# Fitting a minibinder to a Streptomyces PqqD family chaperone

The binder covers a run of strands and loops on a PqqD family chaperone from Streptomyces lasso peptide biosynthesis, along with parts of the neighboring helices. This surface mixes exposed backbone and hydrophobic side chains with charged patches.

The target sequence: MSLVLSPGILTTGTGTDMILLDERRGRYWCLNTTATLTLRALLGGATPERAVLILIQRYPEISAQRAEHDVTALLESLCTARLVTQT

The starting binder, 92 residues long: NEYVDFLRKVLEARRKNPFKASLIGYENKGDLELTNEDRRKIKEIFASIEKRYNKKLEEAEDDDEKFEKVLEEVLKDLFKELDKLFEEVKKR

Plausible as they may look, all structures and binding effects here are computed, not measured. Each step mutates the baseline, the best binder so far.

## 1. Y26R and L32E

Binder Y26 pairs backbones with target Y28 and packs against it, while binder L32 grazes target E23 and R24. Does predicted binding go up, go down or stay flat?

Down, sharply, so the baseline stays. No reliable bound structure emerges to separate the two mutations.

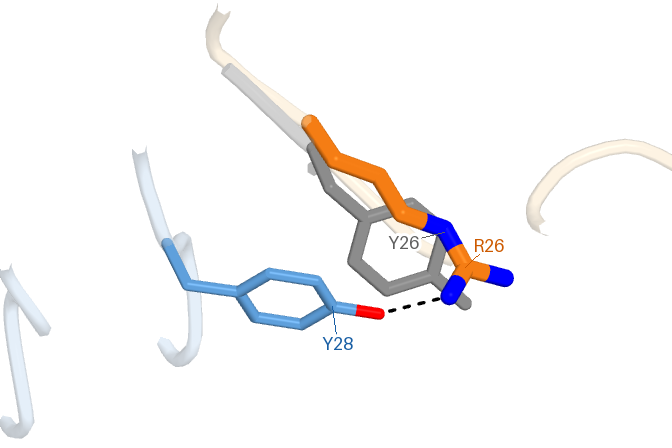
Y26R beside target Y28, with the old side chain gray, the new one orange and target residues blue, as in every close-up. The close-ups each come from a single predicted structure, whose polar contacts are dashed; the text goes by what most predictions agree on, which may be fewer bonds.

## 2. S22D and E50I

Binder S22 hydrogen-bonds to target N32, and binder E50 to the backbone of target G13. Do these mutations improve the modelled fit?

No, predicted binding is far worse, and both are dropped. The complex is uncertain, though isoleucine cannot make glutamate's side-chain hydrogen bond.

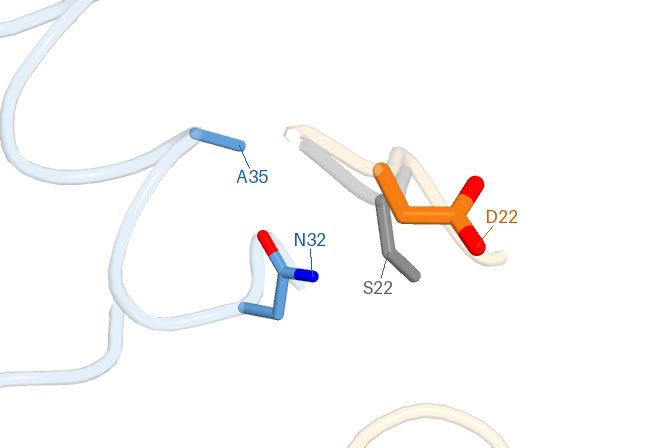
S22D with target N32 and A35.

## 3. V10S, G30A and E50D

Binder V10 packs against target C30, binder G30 brushes target R25, and binder E50 reaches the backbone of target G13. Is binding likely to improve, suffer or hold?

It likely suffers, and the baseline stands. Lost hydrophobic packing or aspartate's shorter reach could be responsible, but there is no dependable structure to check.

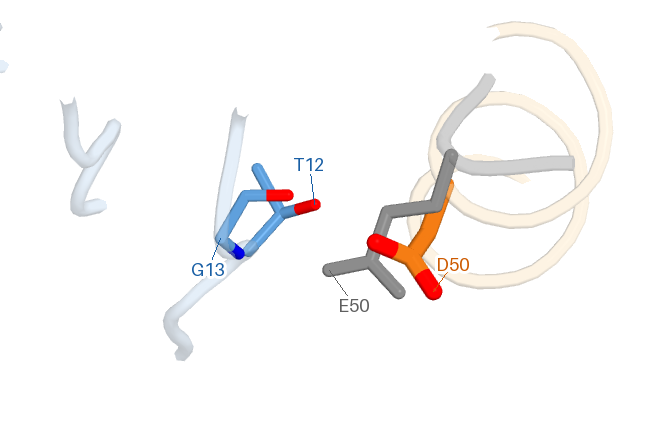
E50D with target T12 and G13.

## 4. F46L

Binder F46, in the second helix, lies against target L10, T11, T12 and L21. Is predicted binding diminished?

No, it is enhanced, and F46L enters the baseline. Leucine touches only target L10 and T12, while binder A21 gains a backbone hydrogen bond to target D70. Although some other contacts disappear, the smaller side chain may let the binder settle better overall.

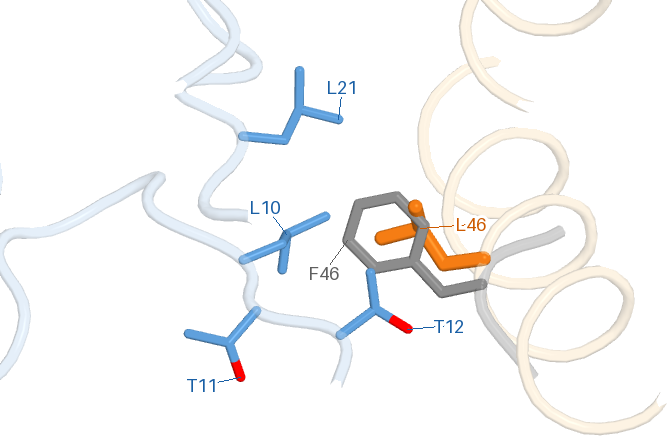
F46L with target L10, T11, T12 and L21.

## 5. L46F, R52K and E87D

Binder L46 rests on target L10 and T12, while binder R52 and E87 make no lasting contact. Is this variant predicted to be stickier?

No, less sticky, so it is set aside. Phenylalanine recovers its old contacts, and the bond from binder A21 to target D70 vanishes. The other two positions still sit idle, so undoing step 4 is the likeliest cause.

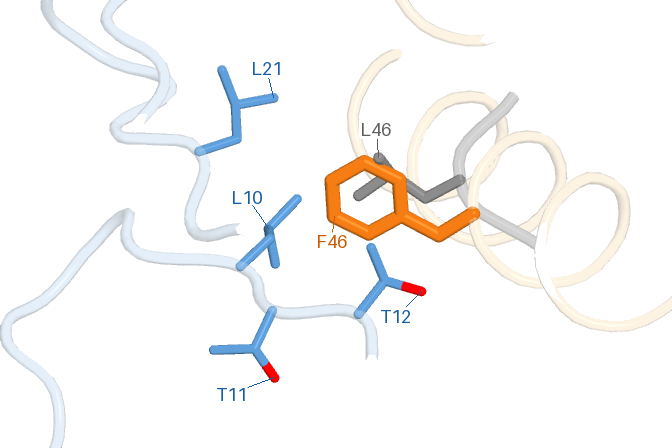
L46F with target L10, T11, T12 and L21.

## 6. S22P and F79Y

Binder S22 bonds to target N32 through its backbone and side chain, and binder F79 packs against target Y28. Does the variant gain or lose predicted affinity?

It loses a great deal and is discarded, with no trustworthy complex to inspect. Proline lacks a backbone NH, so it may disrupt the pairing with target N32.

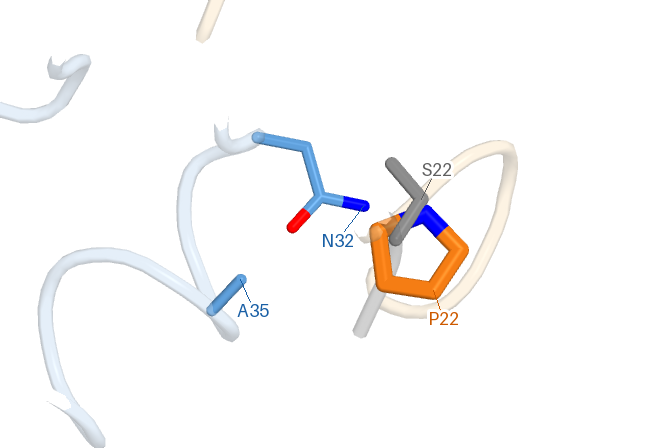
S22P with target N32 and A35.

## 7. L34R, L46E and D83M

Binder L34 leans on target E23, binder L46 on target L10 and T12, and binder D83 hydrogen-bonds to target Y28. Up, down or flat for predicted binding?

Far down, leaving the baseline unchanged. Binder R34 still packs against target E23, and binder M83 trades the hydrogen bond for packing. Binder E46 bonds to target T12 but leaves L10. Putting charge on a hydrophobic patch may be part of the cost.

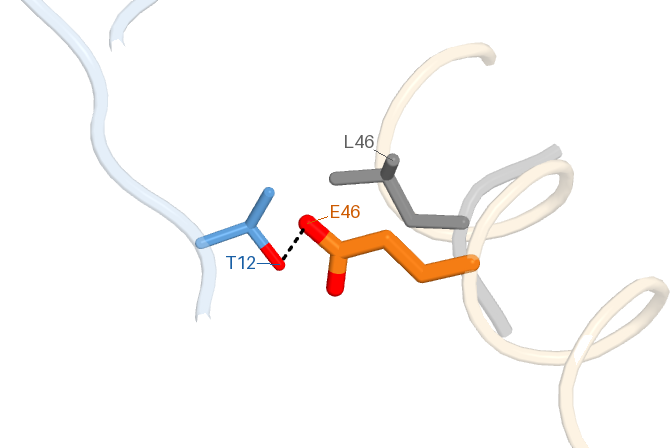
L46E with target T12, the old binder laid onto the new pose.

## 8. L34Y

Binder L34 sits in a loop against target E23. Does tyrosine improve the modelled fit?

No, predicted binding worsens, and leucine stays. Tyrosine keeps the packing and adds a hydrogen bond to the backbone of target E23, so the contacts do not explain the decline.

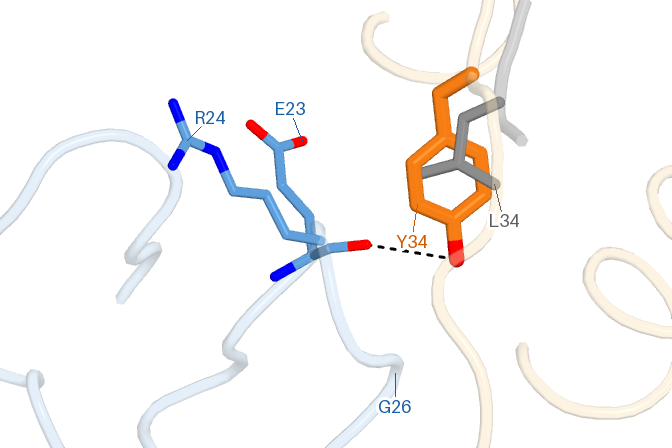
L34Y with target E23, R24 and G26.

## 9. R14L, L32R and F79Y

Binder R14 forms a salt bridge with target D17, binder L32 pairs backbones with target R24, and binder F79 touches target Y28. Should we expect stronger, weaker or similar binding?

Much weaker is the prediction, and none is kept. Without a credible bound structure the cause is open, though arginine at binder position 32 might be repelled by target R24 and R25.

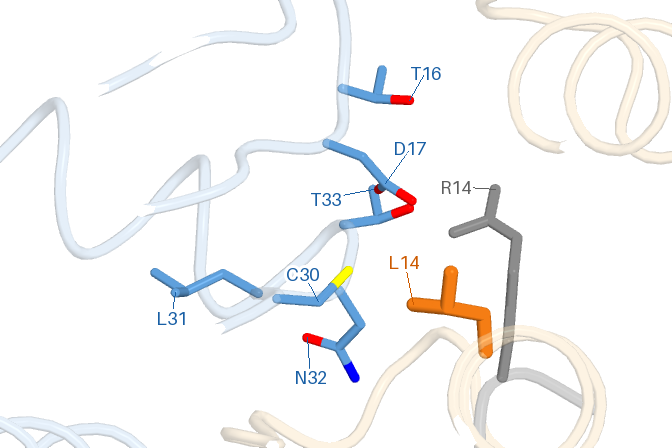
R14L with target T16, D17, C30, L31, N32 and T33.

## 10. R14L, I42V and L57R

Binder R14 pairs with target D17, binder I42 skims target L10, L21 and E23, and binder L57 covers target T14 and G15. Is predicted binding diminished?

Yes, greatly, and the baseline holds. The binder cannot be placed with confidence. R14L is shared with step 9, which makes it a suspect, but it never appears alone.

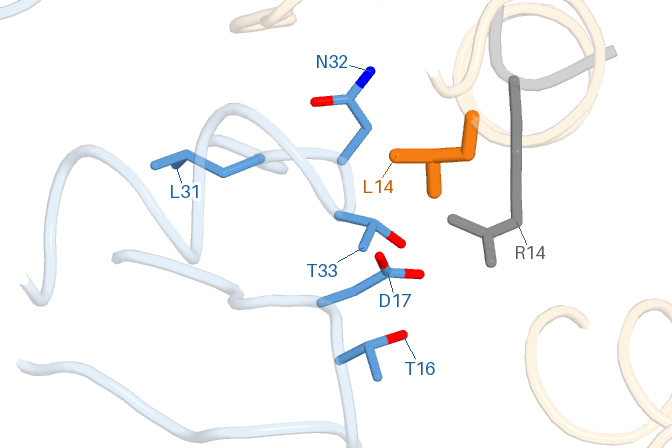
R14L with target T16, D17, L31, N32 and T33.

## 11. N17D and L57F

Binder N17 only just reaches target R66, and binder L57 packs against target T14 and G15. Do the mutations make the binder stickier in the model?

Yes, stickier, and both join the baseline. Binder D17 forms a salt bridge with target R66, while binder F57 covers the same residues as leucine did. Charge pairing, a broader packing face or both could account for the gain.

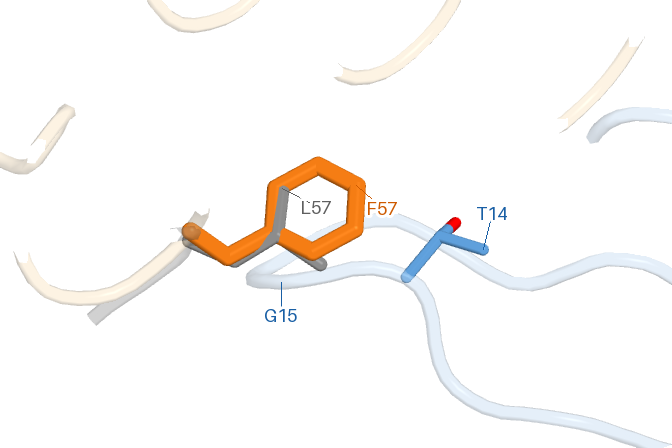
L57F with target T14 and G15.

## 12. S22T, N28R and F67Y

Binder S22 bonds to target N32, binder N28 rests against target G26, and binder F67 against target D17. Is predicted affinity gained or lost?

Gained, and all three carry forward. Binder T22 keeps the backbone pairing and bonds to target N32 through its side chain, while binder R28 stays on target G26. Binder Y67 hydrogen-bonds to target T14, T16 and D17 and packs against G15. Its hydroxyl seems well suited to this polar turn, though the credit cannot be divided. The gain comes even as binder R14 loses its salt bridge.

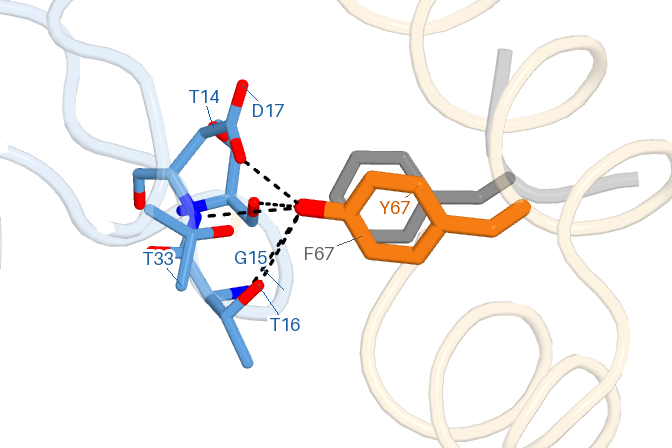
F67Y with target T14, G15, T16, D17 and T33.

## 13. Y26R, R39E and F79Y

Binder Y26 and F79 both pack against target Y28, with Y26 also pairing backbones, and binder R39 touches target E23. Does predicted binding rise, fall or stay flat?

It rises, and this becomes the baseline. Binder R26 preserves the pairing and packing, but binder Y79 nearly leaves target Y28, and binder E39 sits near the like-charged target E23. These contacts offer no clear explanation. Y26R and F79Y both appeared in poorer variants earlier, so their companions or the changed baseline probably matter.

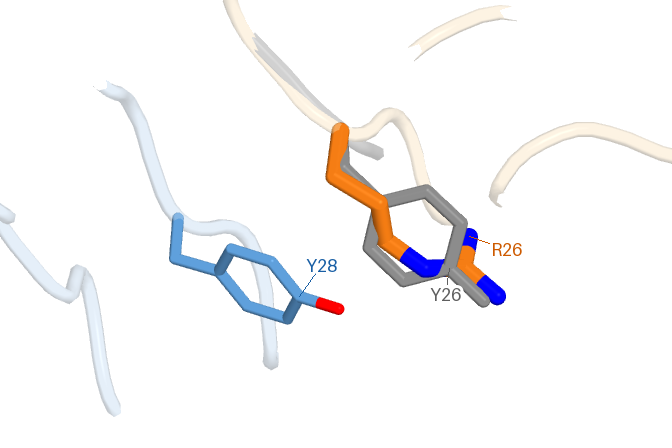
Y26R with target Y28.

## 14. E50L, Y67H and L75Y

Binder E50 hydrogen-bonds to target T12, binder Y67 grips the target's turn from T14 to D17, and binder L75 grazes target I19. Does the modelled fit improve?

No, predicted binding is far worse, and all three are dropped. Binder Y75 packs against target I19 and C30, but binder L50 loses the bond to target T12, and binder H67 keeps only target G15 and the T16 backbone. The lost hydrogen bonds probably outweigh the added packing.

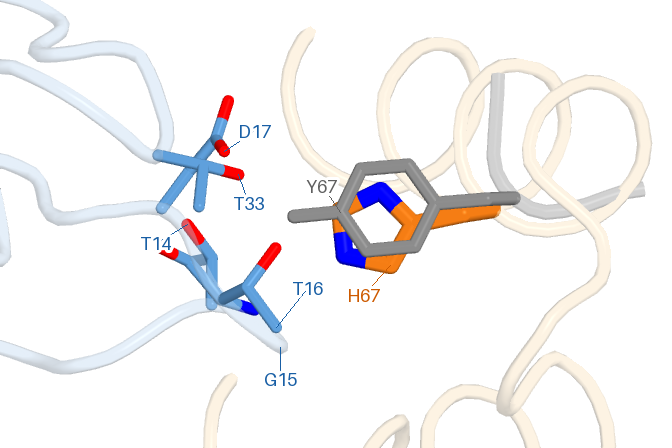
Y67H with target T14, G15, T16, D17 and T33.

## 15. F86L

Binder F86, in the third helix, spans target L21 and G26. Is leucine expected to strengthen, impair or maintain binding?

It likely impairs it, so phenylalanine stays. Leucine touches target G26 but no longer L21, suggesting that the ring is needed to reach both. Salt bridges to target D70 and R25 also disappear.

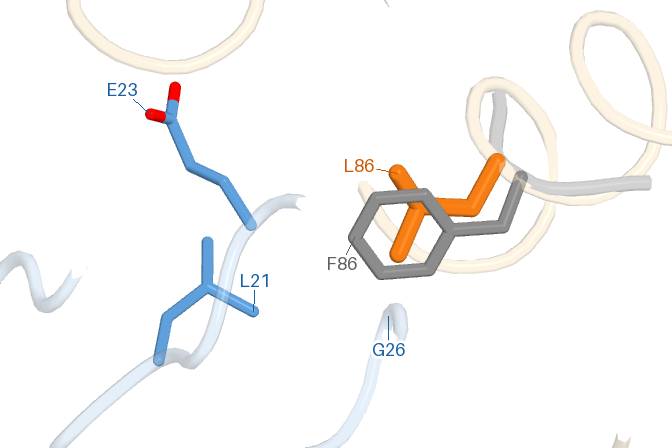
F86L with target L21, E23 and G26.

## 16. F19Y, L34A and E39R

Binder F19 packs against target Y59, E61 and I62, with a backbone bond to T34. Binder L34 and E39 lie beside target E23. Is predicted binding diminished?

No, it is about the same, and the baseline remains. Binder Y19 adds a hydrogen bond to target E61, binder A34 loses contact, and binder R39 packs against target E23 without the like charge. Gains and losses may cancel.

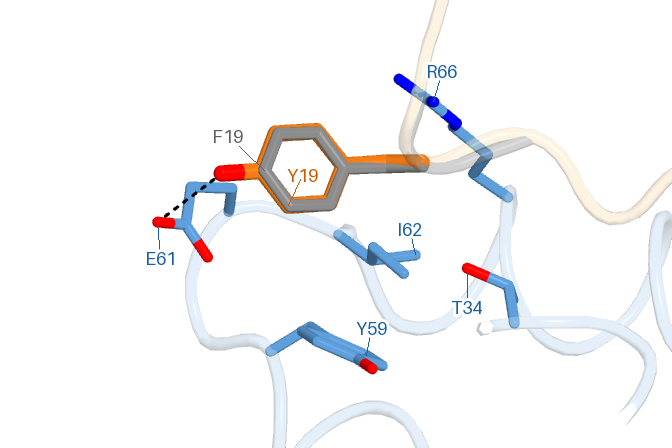
F19Y with target T34, Y59, E61, I62 and R66.

## 17. F19L, L46Y and L71Y

Binder F19 lies on target Y59, E61 and I62, binder L46 on target L10 and T12, and binder L71 brushes target T14 and D17. Is this variant predicted to be stickier?

No, less sticky, and it is not kept. Binder L19 retains the old contacts, and binder Y71 packs against target D17. Binder Y46 spreads to target T11, I19 and L21 and bonds to the backbone there, while binder E50 loses target T12. Bulk at position 46 may again hinder seating, though the other mutations could contribute.

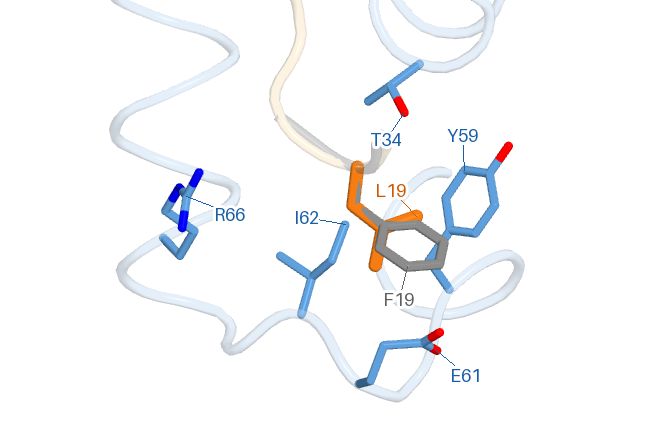
F19L with target T34, Y59, E61, I62 and R66.

## What this target wants

The best design comes from step 13 and carries N17D, S22T, Y26R, N28R, R39E, F46L, L57F, F67Y and F79Y. It is predicted to bind far better than the start, with a confidently modelled interface.

Its sequence: NEYVDFLRKVLEARRKDPFKATLIGRERKGDLELTNEDERKIKEILASIEKRYNKKFEEAEDDDEKYEKVLEEVLKDLYKELDKLFEEVKKR

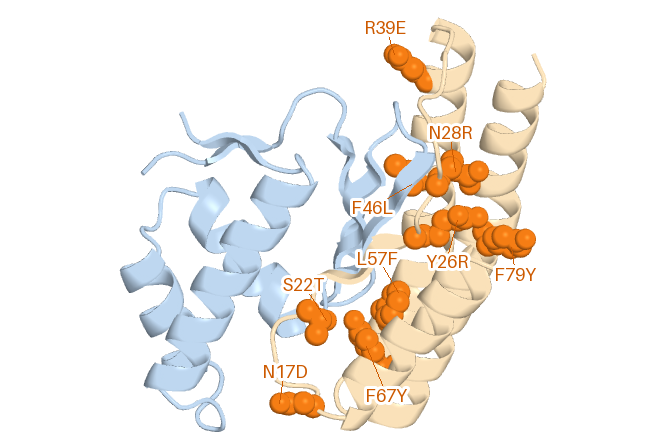
The whole final complex, with the target pale blue, the binder pale orange and side chains that differ from the start as orange spheres.

The predictions favor backbone pairing from binder positions 22, 24 and 26 to target N32, C30 and Y28, with serine or threonine at 22. Hydrophobic side chains surround this pairing: binder F19 on target Y59 and I62, and binder L23 among target W29, L31, L78 and L83. Size matters in both directions, with leucine preferred at binder position 46 and phenylalanine at 86.

The favored designs also put binder Y67 on the target's polar turn, E50 by target T12, F57 over target T14 and G15, and an aspartate at position 17 opposite target R66, although none of these is tested alone.

The predictions argue against aromatic or acidic residues at binder position 46 and tyrosine at 34. More tentatively, they disfavor proline or aspartate at 22, charge at 32, leucine at 14 and replacing E50. Extra contacts alone do not guarantee better predicted binding.